# Side-chain replacements in a nanobody against an AraC effector-binding domain

The target is an AraC effector-binding domain-containing protein from Anaerolineae, possibly a single domain of it. The site combines helices, strands and loops, and presents both acidic and hydrophobic side chains.

Target sequence: MSGTLIKDVQIEKLAPMRVASLAITSESPEHEATEKLIAWARPLGQLDRPFRFFGYDNCQPHPNHKYTTWVTVEPWVRASGDVEIIDFSGGLYATIDCFNVEEISPGWGHLVEWLKASDYQFGEQPSLEEHLNVLGETPRFKLYLSIKP

Starting nanobody: QVQLVESGGGSVQAGGSLRLSCAASGSVSSILVMGWFRQAPGKEREGVAALSVLRGTTYYADSVKGRFTVSLDNAKNTVYLQMNSLKPEDTALYYCAARLRGGSYYSPLEESYYWGQGTQVTVSA

The two are predicted to dock like this:
Amino acid sequence: MSGTLIKDVQIEKLAPMRVASLAITSESPEHEATEKLIAWARPLGQLDRPFRFFGYDNCQPHPNHKYTTWVTVEPWVRASGDVEIIDFSGGLYATIDCFNVEEISPGWGHLVEWLKASDYQFGEQPSLEEHLNVLGETPRFKLYLSIKP
Amino acid sequence: QVQLVESGGGSVQAGGSLRLSCAASGSVSSILVMGWFRQAPGKEREGVAALSVLRGTTYYADSVKGRFTVSLDNAKNTVYLQMNSLKPEDTALYYCAARLRGGSYYSPLEESYYWGQGTQVTVSA
Repeated sequence: MSGTLIKDVQIEKLAPMRVASLAITSESPEHEATEKLIAWARPLGQLDRPFRFFGYDNCQPHPNHKYTTWVTVEPWVRASGDVEIIDFSGGLYATIDCFNVEEISPGWGHLVEWLKASDYQFGEQPSLEEHLNVLGETPRFKLYLSIKP
Repeated sequence: QVQLVESGGGSVQAGGSLRLSCAASGSVSSILVMGWFRQAPGKEREGVAALSVLRGTTYYADSVKGRFTVSLDNAKNTVYLQMNSLKPEDTALYYCAARLRGGSYYSPLEESYYWGQGTQVTVSA
């Protein structure tokens, strides 16, 4: 096989998570949502401990396209400004690792083709991009396609 | 990675109808949105109508609501724009466009679209 293939699809259950959530509609909503949520979380000490960072596309065309980011937060953290607190219930996901931004779109395509060949159906939870090195210079991602039996 | 091929443009008198088609090929499974933009001479390109592939929701510019209908044939990966009650103001170069999931993460939104070459629609009074 030539070139690097995206790793095999895995089936994972995400546990419930308490997240701070920020949604942005703009010309660069992914970057802006990430930058603003990080800036919001930093003075609250939420980035000085283990955390997870996610984002998702609302799957709508421009001008209604919106990107939402989540950061996991401690129980005492409260909503402020445009940031909401959400108790995400978790769910069942098909996942694939992406080692750079160029793999994200092909990765979503592979997950969709995997689902079509499986006995699973699209789930009703947001399908997520986990940003595994959001504070670093070498971006890594994990894709979570919401599925149900 | 995605190629878009448009067809169906042409000339028509005001009040007439045209149907545009756009067939997508290549890495089509990651497409989130397909739709149509237009650009008239001396004007900025504007969104006309679009469809969320996964959710089935649609968007229409106010100027075309009730007259234009966007639809999708999933089996053919083809989006259509049915244009009824055409007006001279609808004269423009119409572009098919597609947005892939994850394609806009580090790029401005407008640069994250794949574009067809355009098909001319001309509506005479």

Numbering runs sequentially along each chain and follows no antibody scheme. All structures and effects are computed from a predicted interface rather than measured. Each mutant is compared with the baseline, the best design up to that point.

## CDR3 and the base of CDR2

The first mutant, E110T, replaces a CDR3 glutamate that has no steady target contact. Scoring suggests much poorer binding. No reliable pose emerges, so contacts cannot explain the loss.

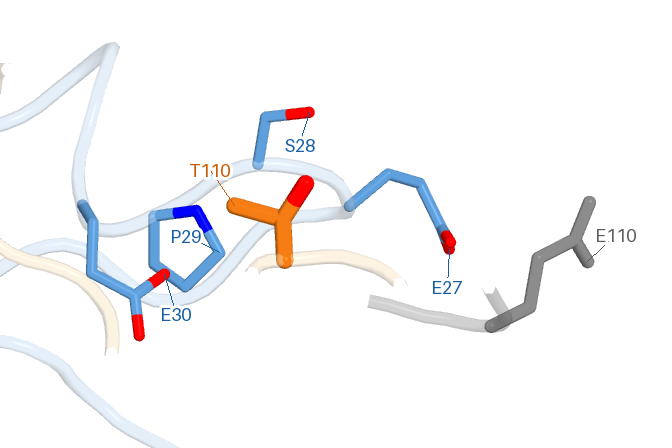
E110T is laid onto the earlier pose near target Glu27, Ser28, Pro29 and Glu30, with the old side chain gray, the new one orange and target residues blue. The close-ups each come from a single predicted structure, whose polar contacts are dashed; the discussion ignores those that don't recur across predictions.

A50V and S104N alter CDR2 Ala50, which rests on target Pro61, and CDR3 Ser104, which hydrogen-bonds to target Glu30. The probable result is severe impairment. The complex cannot be placed with confidence; either larger side chain might crowd its partner.

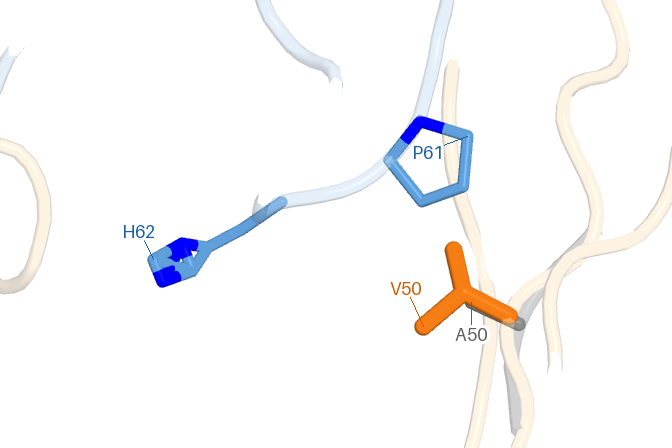
A50V is laid onto the earlier pose beside target Pro61 and His62.

R101W is paired with E110T. CDR3 Arg101 lies against target Trp108 and makes a backbone hydrogen bond to target Ser105, while binder Glu110 has no stable partner. In the model, the pair appears to boost binding, and it becomes the baseline. Trp101 keeps both contacts and adds target Ser127, whereas Thr110 finds no partner. Binder Ser30 gains a hydrogen bond and CDR2 loses two. Since E110T fares badly alone, the likely contributor is the indole, a broad surface for packing against Trp108.

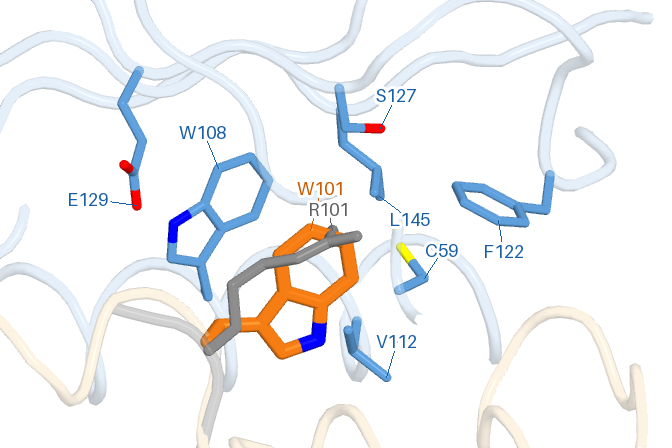
R101W is shown among target Cys59, Trp108, Val112, Phe122, Ser127, Glu129 and Leu145.

## Contacts with target Pro61 and the helix starting at Val101

Y59I and Y106R remove two binder tyrosines, which contact target Pro61 and Val101, respectively. This mutant is predicted to associate less readily than the baseline. Ile59 keeps Pro61 and adds target Pro63, and Arg106 still meets Val101, but binder Arg55 loses its bond to the backbone of target Gly123. A charge may suit the valine poorly, although the two effects are not separated.

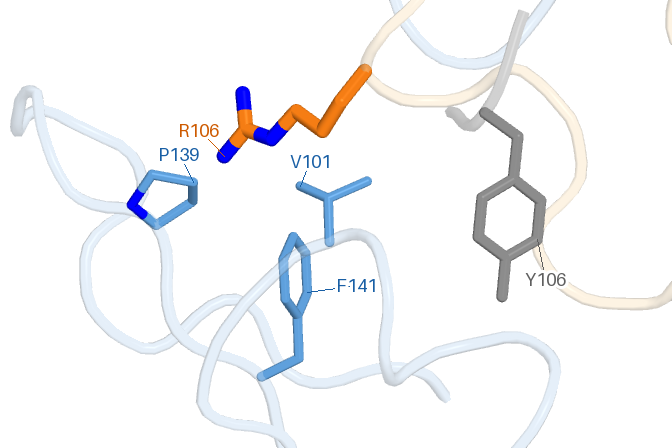
Y106R is shown near target Val101, Pro139 and Phe141, with the old binder laid onto the new pose.

S29T and Y106L change CDR1 Ser29, which touches target Gly109 and hydrogen-bonds to target Glu113, and binder Tyr106, which covers Val101. With these replacements, predicted binding goes down. Thr29 keeps the serine's contacts, reaches target Val112 and bonds to the Gly109 backbone, while Leu106 adds target Glu102. These added contacts do not account for the decline.

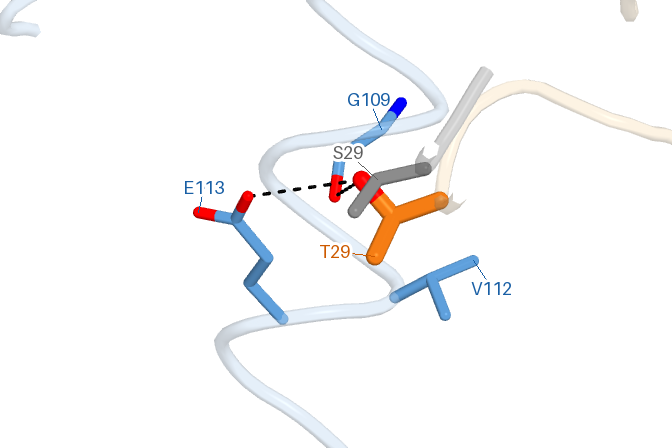
S29T is shown against target Gly109, Val112 and Glu113.

Y106G strips away the ring that meets target Val101, and T110E restores the original glutamate at a binder position without steady contacts. Computed affinity roughly holds, and the baseline stays. Gly106 only grazes target Ser28 and His31, Glu110 remains unpartnered, and binder Trp101 adds target Leu145. The tyrosine seems dispensable here, which also fits Trp101 carrying the earlier gain.

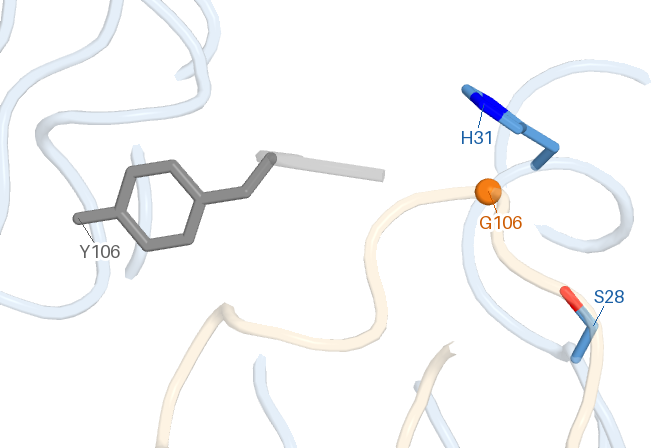
Y106G is shown near target Ser28 and His31, with the old binder laid onto the new pose.

S30R and G102A enlarge two small binder residues. Ser30 hydrogen-bonds to the backbone of target Ser105, and Gly102 skims target Ile104, Ser105, Trp108 and Glu129. Scoring suggests far weaker binding. Arg30 lies against target Ser105 and Pro106 without the hydrogen bond, and Ala102 makes no steady contact. Close approach to this helix may require small residues at one or both positions.

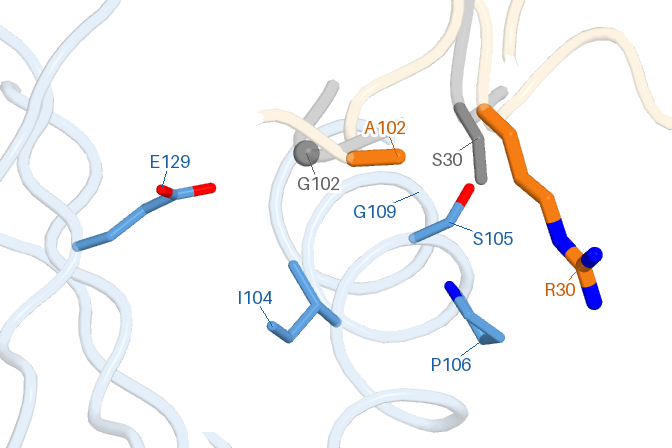
S30R and G102A are shown around target Ile104, Ser105, Pro106, Gly109 and Glu129.

## CDR1 and CDR2

S29H and L54N replace binder Ser29, the hydrogen-bond partner of target Glu113, and CDR2 Leu54, which sits on target Val112 and Phe122. Impairment is the probable outcome. His29 touches Val112 but loses the bond, Asn54 retains only Phe122, and neighboring binder Arg55 lets go of target Phe122 and Gly123. A polar amide plausibly covers this hydrophobic patch less well than leucine, though His29 may share the cost.

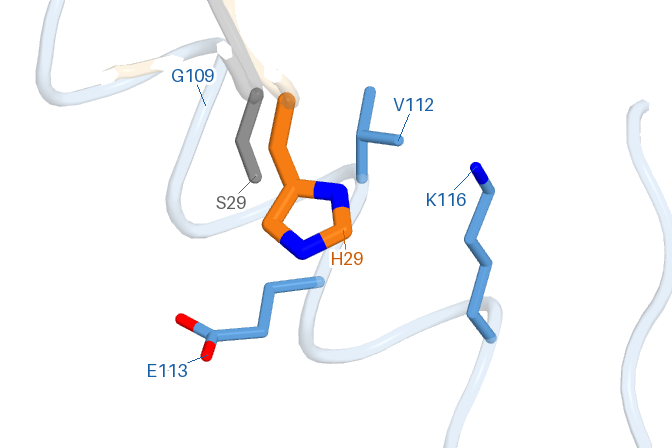
S29H is shown beside target Gly109, Val112, Glu113 and Lys116.

S52Q lengthens a CDR2 serine that only brushes target Cys59. The replacement appears to strengthen modelled binding and enters the baseline. Gln52 packs against Cys59, probably because it spans a gap that serine cannot. CDR3 also gains contacts with target His65 and Glu129.

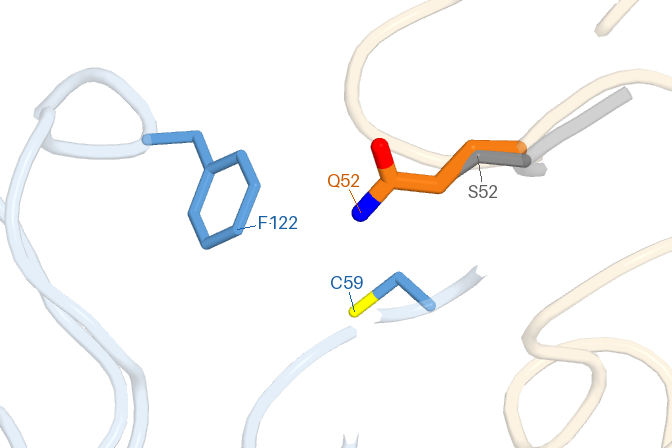
S52Q is shown with target Cys59 and Phe122.

## CDR3 between target Val101 and Glu27

Y106L returns, now with S107R. In the current baseline, binder Tyr106 packs on target Val101 and Glu102 and hydrogen-bonds to their backbones, while binder Ser107 has no steady contact. The mutant is predicted to associate more readily, and both replacements are carried forward. Leu106 keeps the packing without the bonds, and Arg107 lightly touches target Glu27. The backbones of binder Leu109 and Thr110 gain bonds to Glu27, and binder Gln52 bonds to the Cys59 backbone. Positive charge may help seat the loop beside Glu27, but neither replacement is tested alone.

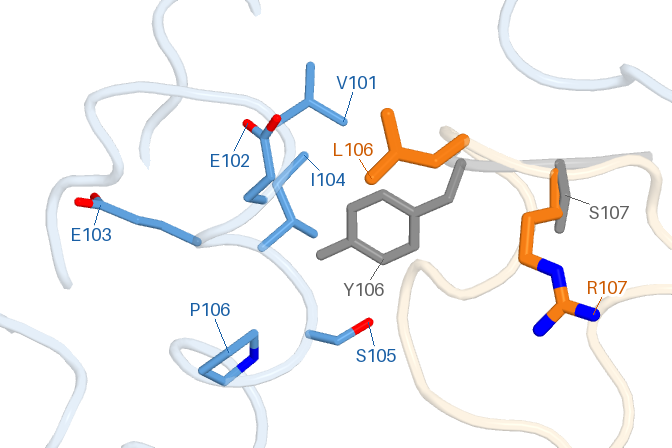
Y106L and S107R are shown beside target Val101, Glu102, Glu103, Ile104, Ser105 and Pro106.

## The center of the site and the Phe122 loop

L32I and G102S alter CDR1 Leu32, which contacts target Asp57 and Cys59, and binder Gly102, which lightly touches the target helix and Glu129. Expected binding goes down. Ile32 keeps both contacts and Ser102 hydrogen-bonds to Glu129, but binder Tyr105 loses its packing there, and binder Leu54 leaves target Leu115. As with alanine, a side chain at position 102 may disturb the loop, although both tests include a second replacement.

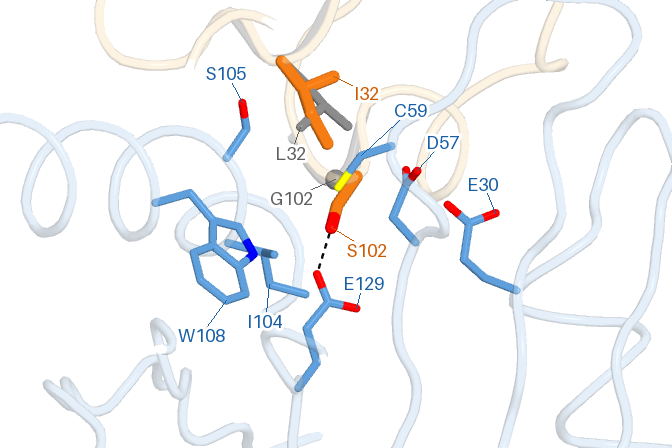
G102S and L32I are shown among target Glu30, Asp57, Cys59, Ile104, Ser105, Trp108 and Glu129.

R55N is combined with L100G. CDR2 Arg55 lies on target Phe122, bonds to the Gly123 backbone and forms a salt bridge with Glu124; CDR3 Leu100 scarcely meets target Ser105. Computed affinity decreases sharply. Asn55 keeps only Phe122, Gly100 has no steady contact, and binder Gln52 loses its hydrogen bond. Asparagine lacks arginine's reach and charge, a likely cost, and glycine may also loosen CDR3.

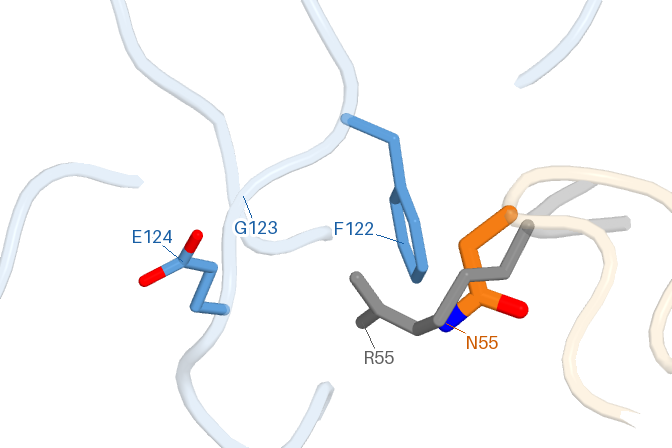
R55N is shown beside target Phe122, Gly123 and Glu124.

W101P replaces the binder tryptophan that contacts target Trp108 and Ser127 and bonds through its backbone to target Ser105. Scoring suggests much poorer binding, with no dependable pose. Proline offers little packing surface, lacks a backbone NH and restricts loop geometry, any of which could explain the loss.

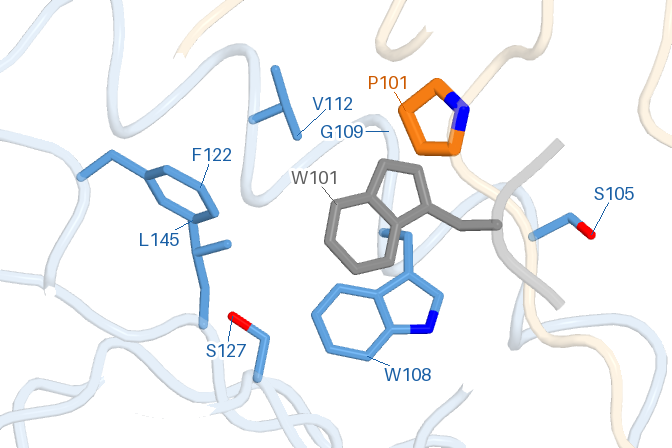
W101P is shown with target Ser105, Trp108, Gly109, Val112, Phe122, Ser127 and Leu145.

## The rim and the contacts around target Glu30

S29N and T110K change binder Ser29, bonded to target Glu113, and binder Thr110, which now bonds to target Glu27 through both backbone and side chain. The prediction is a probable wash, so the baseline stays. Asn29 bonds to target Lys116 instead, and Lys110 keeps the backbone bond and packing at Glu27. Both positions may tolerate some polar substitution, unless opposing effects cancel.

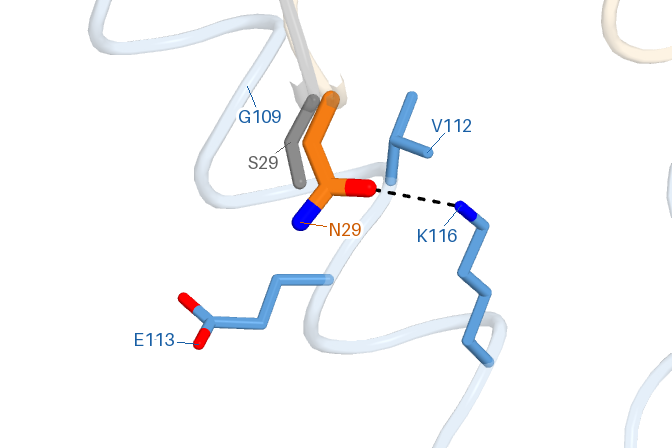
S29N is shown beside target Gly109, Val112, Glu113 and Lys116.

Y105F and Y113R replace two CDR3 tyrosines. Tyr105 packs among target Glu30, Val101, Ile104, Glu129 and Phe141 and hydrogen-bonds to target His31, Tyr67 and Glu129; Tyr113 bonds to the backbone of target His62. The pair appears to compromise modelled binding. Phe105 contacts target Glu30, Tyr67, His131 and Phe141 but makes no hydrogen bonds. Arg113 forms a salt bridge with target Glu27, while binder Leu109 loses its bonds there. Either the missing hydroxyl or competition for Glu27 could be responsible.

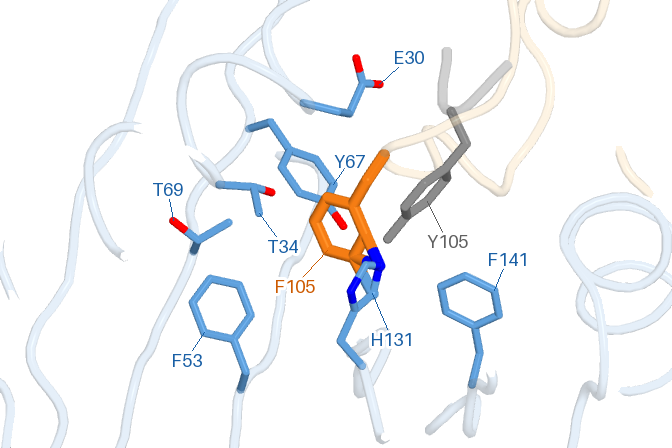
Y105F is shown among target Glu30, Tyr67, His131 and Phe141, with the old binder laid onto the new pose.

R99L and S104L make two CDR3 positions hydrophobic. Arg99 forms a salt bridge with target Asp57, bonds to the Gln60 backbone and rests on His65, while Ser104 bonds to target Glu30. This mutant is predicted to associate less readily. Leu99 has no steady contact, and Leu104 packs against target Pro29, Glu30 and His65. The added packing probably cannot offset leaving two carboxylates without these partners.

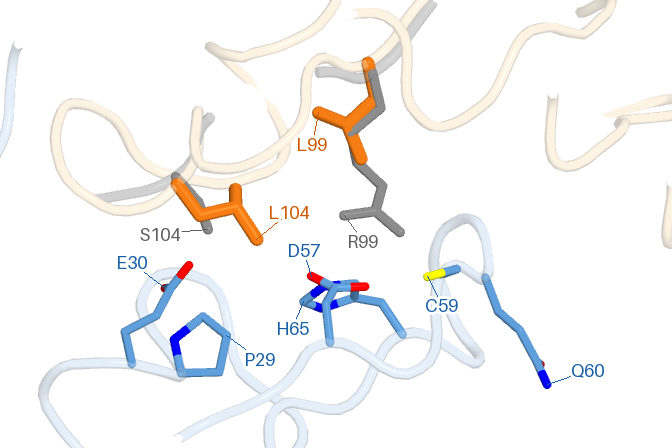
S104L and R99L are shown with target Pro29, Glu30, Asp57, Cys59, Gln60 and His65.

P108K replaces a CDR3 proline in faint contact with target Glu27. Predicted binding stays about the same, and proline is retained. Lys108 packs against Glu27 without a salt bridge, which may explain why its charge brings no clear benefit.

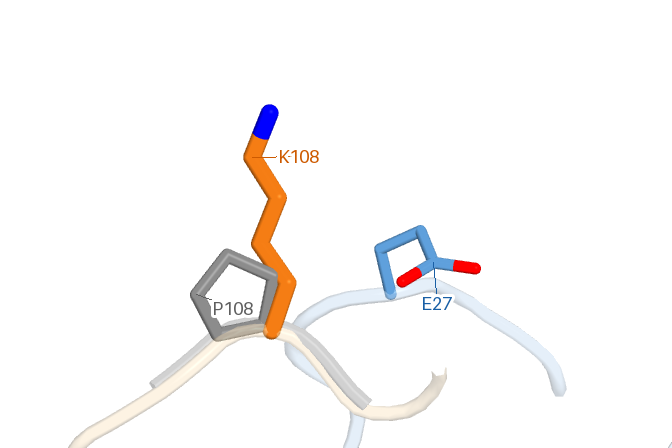
P108K is shown beside target Glu27.

## The resulting interface

The best design carries S52Q, R101W, Y106L, S107R and E110T. It is predicted to bind far better than the starting nanobody, with a confidently modelled interface.

Final sequence: QVQLVESGGGSVQAGGSLRLSCAASGSVSSILVMGWFRQAPGKEREGVAALQVLRGTTYYADSVKGRFTVSLDNAKNTVYLQMNSLKPEDTALYYCAARLWGGSYLRPLTESYYWGQGTQVTVSA

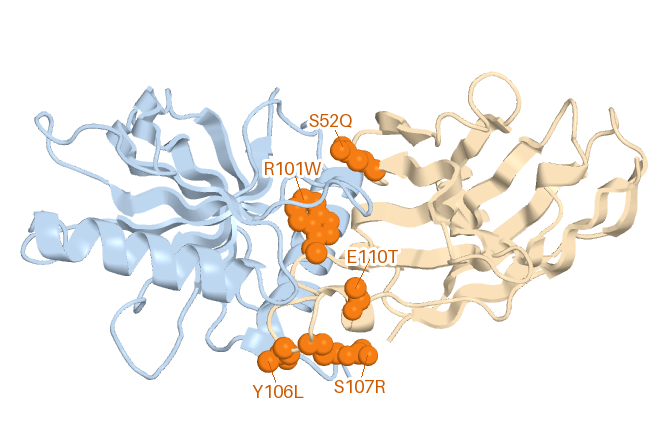
The final complex is shown with the target pale blue, the binder pale orange and the side chains that differ from the start as orange spheres.

The predictions favor tryptophan at binder position 101 against target Trp108, and glutamine at binder position 52 to reach target Cys59. They also favor keeping polar partners for the target's acids: binder Arg99 for Asp57, Arg55 for Glu124, Ser104 for Glu30 and Tyr105 for Glu129. Binder Leu54 suits the hydrophobic patch of target Val112, Leu115 and Phe122, and the backbone at binder positions 109 and 110 holds target Glu27. Leu106 with Arg107 is favored as a pair, while binder position 108 accepts either proline or lysine.

The predictions disfavor proline at binder position 101, larger residues in place of binder Ser30, Ala50 and Gly102, and removal of the polar groups that meet the target's acids. Most of this evidence comes from paired replacements, so assignments to single positions remain inferences. Context also matters: E110T and Y106L each occur in both improved and impaired mutants, and extra contacts alone do not ensure better predicted binding.